# Mutating a nanobody against a bacterial dehydratase

## Sequences and site

Target, (3R)-hydroxymyristoyl-ACP dehydratase from Candidatus Accumulibacter: MCLMPHVQQIRIDDTSATLQLTVVPSLDYFPGHFPNHPILPGVVQVDWVVRLARQYLGVRCTGFSALRALKFSAPILPGRRLSLQIDWSPERQCLDFAYCDGKRPMSSGQIFFAIGAAG

Starting nanobody (VHH): EVQLVESGGGLVRAGGSLRLSCAASLRSSSDRVVEMGWFRQDPGKEREFVAAINWSSGSTSYPDSVKGRFTISKDNARNAVYLQMNNLKPEDTAVYYCAVLIRLSSPGLFGLYWGQGTQVTVSS

The two are predicted to dock like this:
């Protein structure tokens, strides 16, 4: 499983981003490796949202506060093309995210950051 | 407060092995571990995913850089996770951080917590 998804397309509108992603199978397609059906870990899904928000929305957060409304409705497998919606609310210091495979929701949640942290 | 205690780091020559351990101390008997894993970070670099294990299914995940060399396992009774690291290379040198995703007793609330880190150094 790769460290970051392959971003096929991105649409940015103010503080929101819609990304078309591929969860790239390992660059290592060695013949003879056992097929592995890894599920994209929840910790990785959250980490990707934070990293992509920093990269494409310019989010500069210093402290992690809480995760809310977290849902893992269906497993995300390598090689799938997904949409990821990220919405940044500077007033709430909150990222809302939703991963979808077409119209099928895969996972979603809210990531809250500490307000006023200088650190 | 949820606490993670990591151990098992150290100095080893290339080709050697180490085993990391991490135990999560939950605040409440109602809290449930959803997933545990390992990340690593070398100074001046971004944090890198190393391994994860889903608590209910036992499904494991690894990036290609460690696949076949590292193995994650769990002990449900102790809320503990282990990382067996074999055939270590100098590029595996990093601080290794344990991570836990917990469903908290409050409805709809989850936490993601990190350990203090344990140093792994692989010399040529």
């Amino acid at each position: 499983m790769c460290l970051m998804p392959h971003v096929q397309q991105i649409r940015i509108d103010d503080t929101s981003a819609t990304l078309q992603l591929t969860v790239v199978p390992s660059l290592d397609y060695f013949p003879g490796h056992f097929p592995n059906h890894p599920i994209l870990p929840g910790v990785v899904q959250v980490d990707w949202v934070v990293r992509l928000a920093r990269q494409y929305l310019g989010v500069r957060c210093t402290g992690f506060s809480a995760l809310r409304a977290l849902k893992f409705s269906a497993p995300i497998l390598p090689g799938r093309r997904l949409s990821l919606q990220i919405d940044w609310s500077p007033e709430r210091q909150c990222l809302d995210f939703a991963y979808c495979d077409g119209k099928r929701p895969m996972s979603s949640g809210q990531i809250f950051f500490a307000i006023g942290a200088a650190g | 407060e949820v606490q993670l205690v990591e151990s098992g780091g150290g100095l080893v020559r290339a080709g050697g092995s180490l085993r990391l351990s991490c135990a999560a101390s939950l605040r409440s008997s109602s809290d449930r571990v959803v997933e545990m894993g390992w990340f690593r970070q070398d100074p001046g670099k971004e944090r890198e995913f190393v391994a994860a294990i889903n608590w209910s299914s036992g499904s494991t995940s690894y990036p290609d850089s460690v696949k076949g060399r590292f193995t994650i396992s769990k002990d449900n009774a102790r809320n503990a996770v282990y990382l067996q690291m074999n055939n270590l290379k100098p590029e595996d040198t990093a601080v290794y951080y344990c991570a836990v995703l917990i469903r908290l007793s409050s409805p709809g609330l989850f936490g993601l917590y990190w350990g203090q880190g344990t140093q792994v150094t692989v010399s040529s």

The site centered on a target helix beginning at Gly42 and Val43, flanked by Pro41 and a hydrophobic patch of Val46, Phe64, Leu67, Leu70 and Phe72. The binder's CDR3 covered the patch, while its framework formed salt bridges with the target's Asp47 and Arg51.

All structures and effects came from comparing computed models, and none was measured. Each round mutated the best design so far, called the template. Numbering is sequential along each chain. Mutated residues are the binder's, and their contact partners are the target's.

## CDR3 and the strand edge

Round 1 introduced Val34Tyr/Gly108Thr. Val34, in CDR1, had no stable contact, and Gly108, in CDR3, formed a backbone hydrogen bond with Ala69. The variant was predicted to outperform the starting design and became the template. Thr108 bonded to the Phe72 backbone instead, and the binder's Phe110 gained a backbone bond with Leu70, while Tyr34 made no lasting contact. CDR3 may have paired better with the target backbone, though neither mutation was isolated.

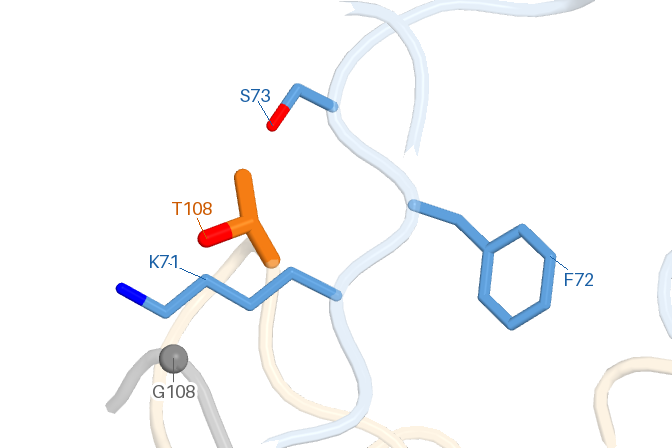
Gly108Thr near target Lys71, Phe72 and Ser73, with the old side chain gray, the new one orange and target residues blue. Each close-up shows one of several predicted models, with close polar atoms joined by dashes; the discussion ignores those that don't recur across predictions.

Round 2 tested Ser61Met/Leu109Val. Ser61, in CDR2, had rested on Pro41, and Leu109, in CDR3, on Ala69. The modelled grip was about as firm as the template's, and the template stayed. In a shifted pose, Met61 reached Leu3, Pro38, Leu40 and Pro41, whereas Val109 only grazed Leu67 and Arg68. Gains and losses may have cancelled.

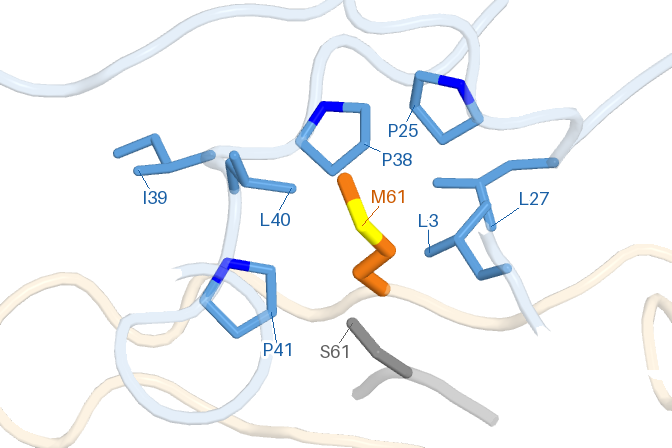
Ser61Met among target Leu3, Pro38, Leu40 and Pro41.

Round 3 made Glu35Asp/Phe110Trp. Glu35, in CDR1, had touched Pro41 and hydrogen-bonded to the backbone of Gly42 and Val43. Phe110 had lain against Leu70, Lys71 and Phe72. The predicted interaction strengthened, and both mutations were carried forward. The pose moved: Asp35 kept the hydrogen bonds, Trp110 covered Leu67, Leu70 and Phe72 with its backbone bonded to Leu67, and the binder's Tyr34 met Phe72. The larger ring plausibly filled the patch better, while the shorter acid still suited the backbone amides exposed at the start of the helix.

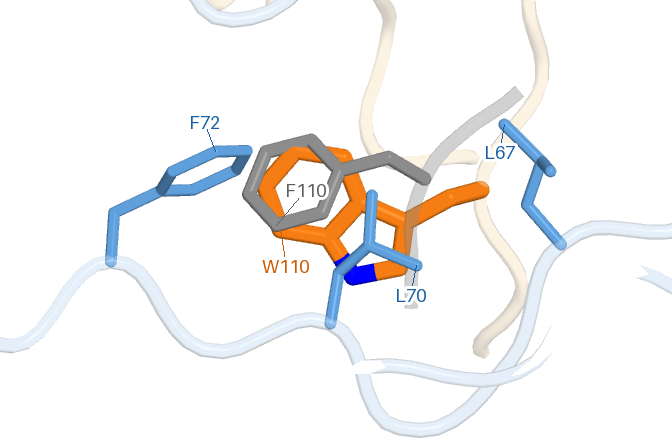
Phe110Trp against target Leu67, Leu70 and Phe72.

## The helix start and the hydrophobic patch

Round 4 applied Asp35Met/Leu109Asp, replacing the acid at the helix start and a leucine that now leaned on Arg68. The variant was predicted to rank far below the template and was discarded. No reliable complex emerged. Methionine cannot reproduce a carboxylate's hydrogen bonds, but the new charge at 109 could also have been responsible.

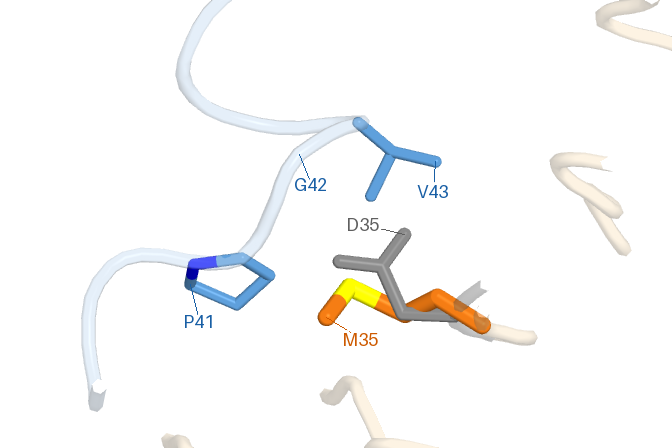
Asp35Met beside target Pro41, Gly42 and Val43.

Round 5 examined Tyr34Phe/Trp110Phe, two rings that both touched Phe72. These mutations sharply reduced predicted affinity and were dropped. The binder's Phe34 still met Phe72, but Phe110 retained only Leu67 and Leu70. Poorer coverage of the patch was a possible cause, although the missing tyrosine hydroxyl could not be excluded.

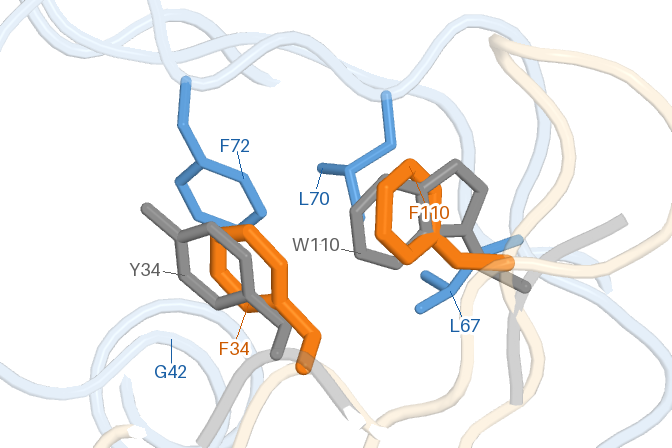
Tyr34Phe/Trp110Phe with target Gly42, Leu67, Leu70 and Phe72.

Round 6 introduced Thr108Gly/Leu112Phe in CDR3. Thr108 had by then lost its contact, and Leu112 sat against Val43, Val46 and Phe64. The modelled hold tightened, and this variant became the template. The restored Gly108 bonded to the Ala69 backbone again, and Phe112 added Leu67 to the leucine's partners. Fuller nonpolar packing, a more flexible loop or both could explain the gain.

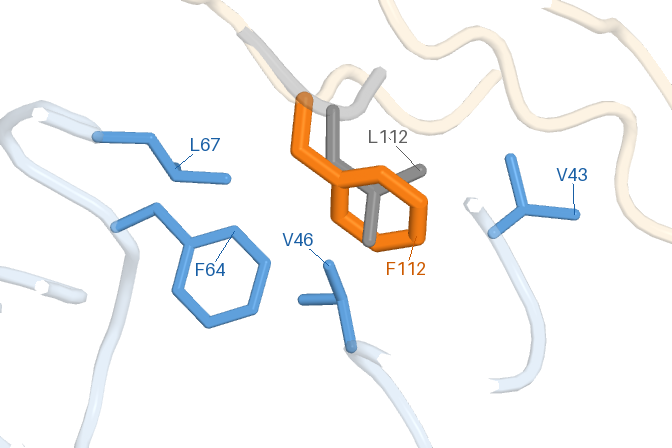
Leu112Phe among target Val43, Val46, Phe64 and Leu67.

Round 7 assessed Asp35Leu/Trp110Ser, altering the partners of the helix start and of Leu67, Leu70 and Phe72. The variant was predicted to underperform the template by a wide margin, and neither mutation was kept. Its placement on the target was uncertain. Leucine offers no side-chain hydrogen bonds and serine little nonpolar surface, so either might have removed an anchor.

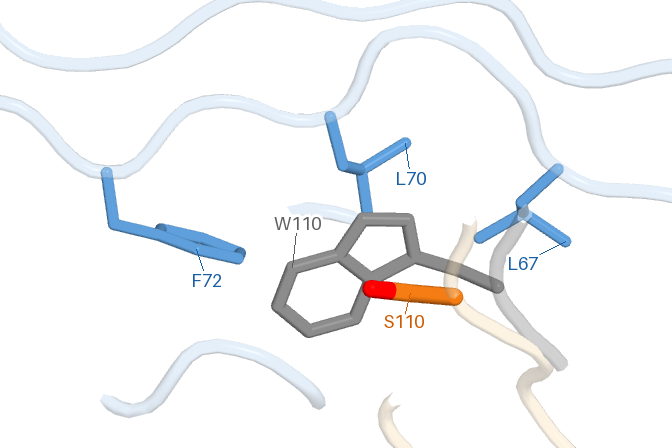
Trp110Ser by target Leu67, Leu70 and Phe72, superposed on the template's pose.

Round 8 tested Val100Asn/Gly108Arg in CDR3. Val100 had just brushed Val43, and Gly108 had bonded to Ala69. The computed grip was much less firm, so the template stood. Asn100 remained marginal, and Arg108 found no consistent partner. Because Thr108 had been tolerated without the Ala69 bond, that loss alone seemed insufficient. Arginine's bulk and charge, or polarity at 100, may have disturbed the loop.

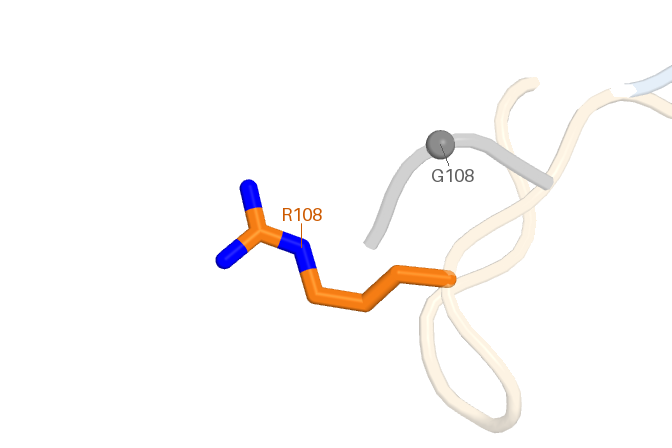
Gly108Arg, with no target residue close enough to be drawn.

## Around Pro41 and Arg68

Round 9 made Ala52Pro/Gly58Trp in CDR2. Ala52 had packed against Pro41, while Gly58 had no regular partner. The predicted interaction weakened greatly, and the pair was rejected. The model gave no dependable pose to explain this, but adding a proline or removing a glycine could have distorted CDR2.

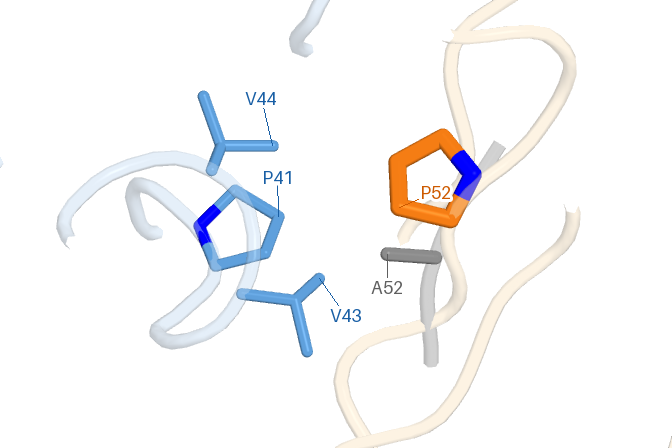
Ala52Pro near target Pro41, Val43 and Val44.

Round 10 applied Tyr34Val/Leu109Asp, changing residues that touched Phe72 and Arg68, respectively. The variant likely ranked far below the template as a binder and was set aside. It lacked a convincing pose, as had the earlier Asp109 variant. An acid beside Arg68 thus brought no evident rescue, although losing the ring at 34 confounded the comparison.

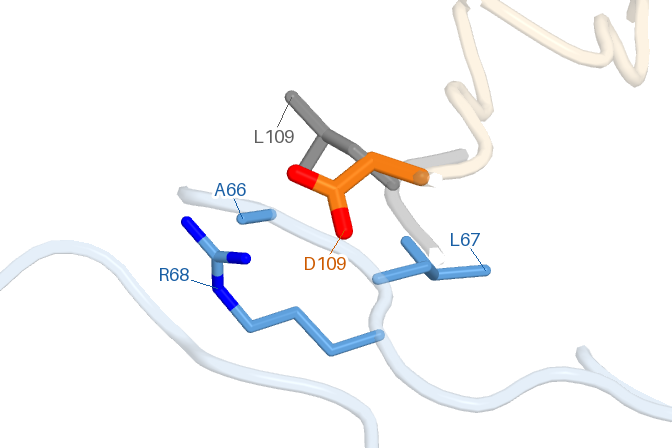
Leu109Asp by target Ala66, Leu67 and Arg68, superposed on the template's pose.

Round 11 examined Ser61Glu/Leu101Gln. Ser61 had touched Pro41 and bonded to the Ile39 backbone, and Leu101, in CDR3, had contacted Gly42, Leu70 and Phe72. Predicted affinity fell steeply, leaving the template unchanged. No binding mode was well defined. Methionine had been tolerated at 61, so charge there or polarity at 101 was a likelier problem than size.

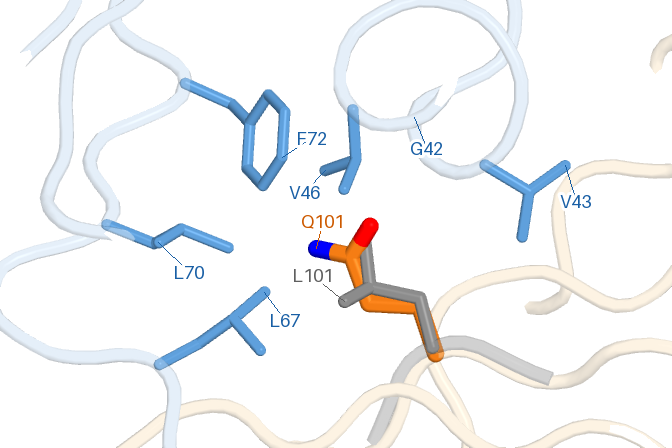
Leu101Gln near target Gly42, Leu70 and Phe72, superposed on the template's pose.

Round 12 introduced Asp35His/Gly108Leu, at residues bonded to the helix start and to Ala69. The hold was predicted to loosen greatly, and the variant was not retained. It could not be placed with confidence. Histidine lacks the acid's negative charge, and leucine may have restricted CDR3.

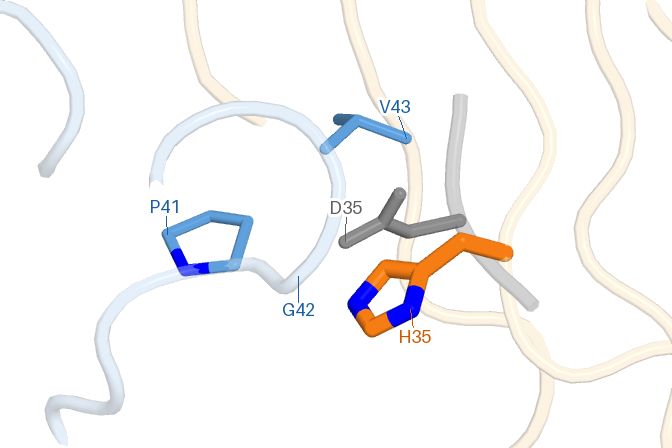
Asp35His beside target Pro41, Gly42 and Val43.

Round 13 assessed Asp35Trp/Leu109Tyr, exchanging the partners of the helix start and Arg68 for aromatics. The variant fell far short of the template in predicted binding and was dropped. Its pose was unresolved. Tryptophan probably crowded the helix start and left its amides unpaired, though Tyr109 may have contributed.

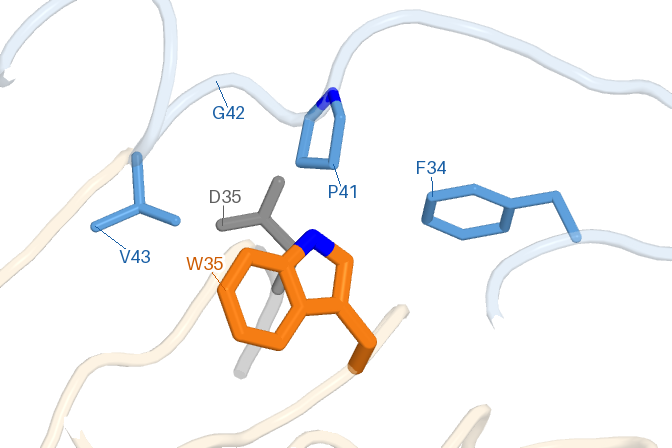
Asp35Trp near target Phe34, Pro41, Gly42 and Val43.

## The Phe64 pocket and the Asn36 loop

Round 14 tested Tyr34Ile/Phe112Ile. Tyr34 had touched Phe72, and Phe112 had occupied the pocket of Val43, Val46, Phe64 and Leu67. The modelled grip was far weaker, and the template remained. Ile112 kept the same partners, but Ile34 lost Phe72, and the binder's Thr60 and Asp64 lost backbone bonds to the target's Asn36 and Met1. Smaller, branched side chains may have seated the binder less well.

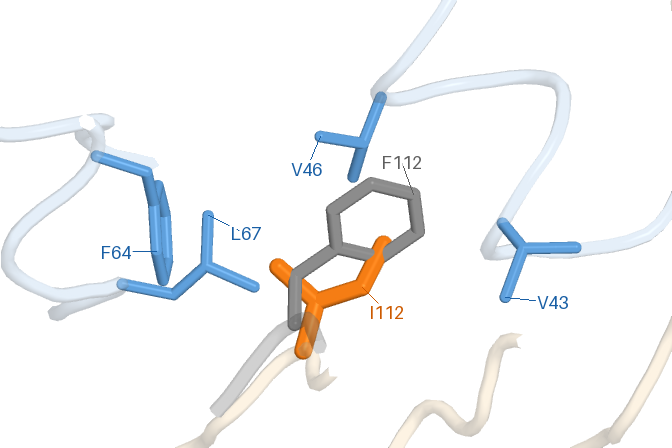
Phe112Ile among target Val43, Val46, Phe64 and Leu67.

Round 15 made Thr60Leu/Phe112Tyr. Thr60, in CDR2, had hydrogen-bonded to Asn36, and Phe112 had filled the pocket. The computed interaction weakened severely, and both mutations were discarded. The pose changed, with Leu60 out of contact, Tyr112 displaced to the target's His33, Phe34 and Ile39, and the salt bridge to Arg51 broken. A hydroxyl may have suited the nonpolar pocket poorly, and leucine could not replace threonine's polar side chain.

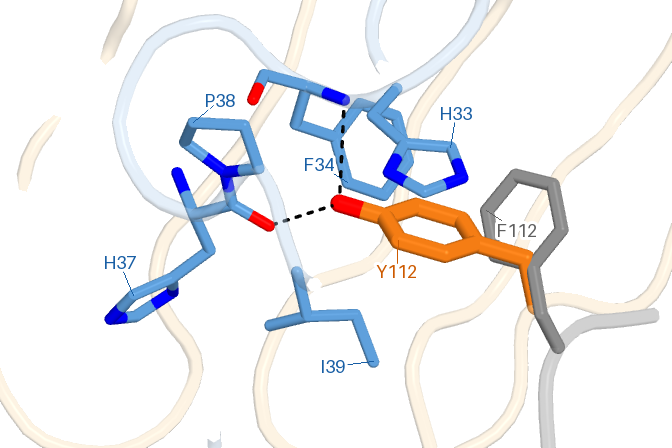
Phe112Tyr near target His33, Phe34, His37 and Ile39.

Round 16 combined Asn54Trp/Phe112Tyr, changing the pocket residue and a CDR2 asparagine that had touched Ile39. The variant was predicted to rank far beneath the template and was not adopted. Trp54 contacted Ile39 and Pro41, and Tyr112 stayed in the pocket, bonding to the Val43 backbone. However, the binder's hydrogen bonds to the target backbone at Met1, Asn36 and His37 disappeared. Either larger side chain may have pushed these edges apart.

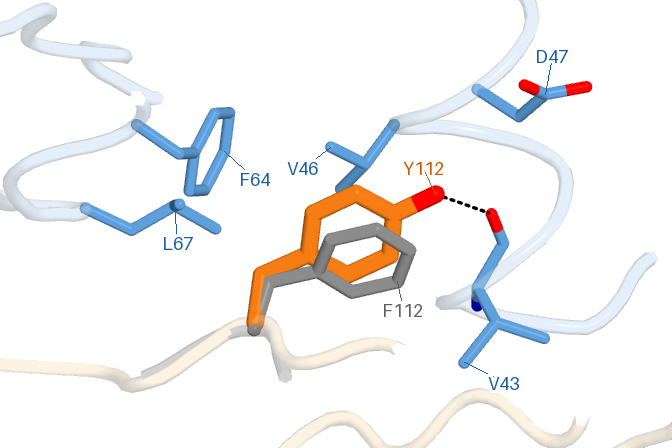
Phe112Tyr among target Val43, Val46, Phe64 and Leu67.

Round 17 applied Asp35Gly/Thr60Ser, at residues bonded to the helix start and to Asn36. Predicted affinity dropped sharply, and the template was kept. No trustworthy pose was obtained. Since serine preserves a hydroxyl, removal of the acid was the more likely cause.

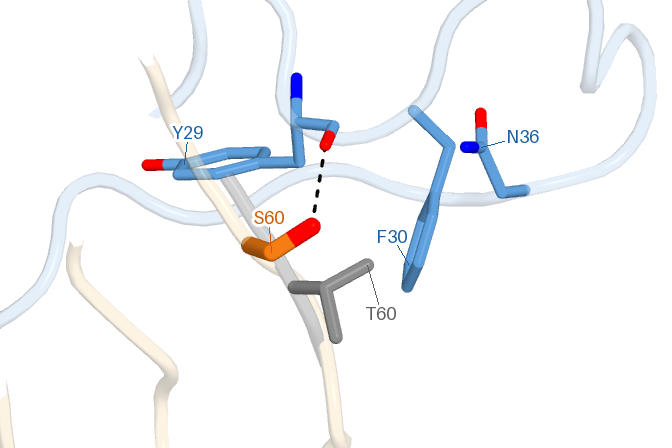
Thr60Ser near target Tyr29, Phe30 and Asn36.

## What the target wants from a binder

The best design, from round 6, carried Val34Tyr/Glu35Asp/Phe110Trp/Leu112Phe. It had a confidently modelled interface and was predicted to bind far better than the start.

Final sequence: EVQLVESGGGLVRAGGSLRLSCAASLRSSSDRVYDMGWFRQDPGKEREFVAAINWSSGSTSYPDSVKGRFTISKDNARNAVYLQMNNLKPEDTAVYYCAVLIRLSSPGLWGFYWGQGTQVTVSS

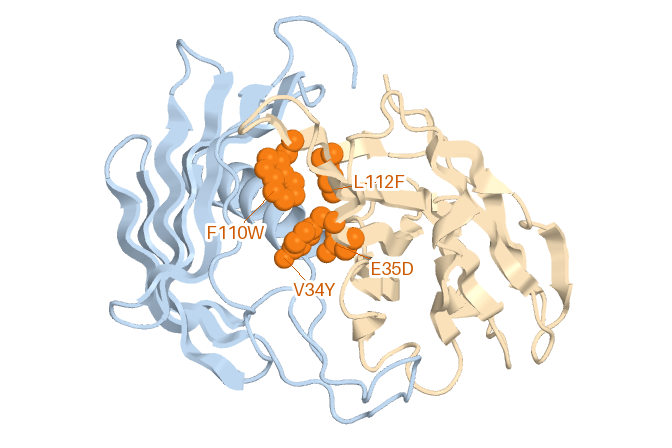
The final complex, with the target pale blue, the binder pale orange and side chains that differ from the start as orange spheres.

Because mutations came in pairs, individual preferences remained inferences. The predictions favored an acid at binder position 35, facing the backbone of target Gly42 and Val43. They also favored large hydrophobic side chains over the target's patch: Trp110 on Leu67, Leu70 and Phe72, Phe112 in the Phe64 pocket, and Leu101 and Tyr34 beside Phe72. Around this core, the preferred design kept binder Gly108, Leu109 and Ala52, hydrogen bonds from CDR2 residues 59 to 61 to the target's Asn36–Ile39 loop, and the salt bridge from binder Glu46 to target Arg51.

The predictions disfavored variants that removed the acid at 35, replaced Tyr34, shrank Trp110, put tyrosine or isoleucine at 112, or added polarity at 100, 101 or 109. Long side chains at 108, and proline or tryptophan in CDR2, also appeared only in designs predicted to bind much more weakly.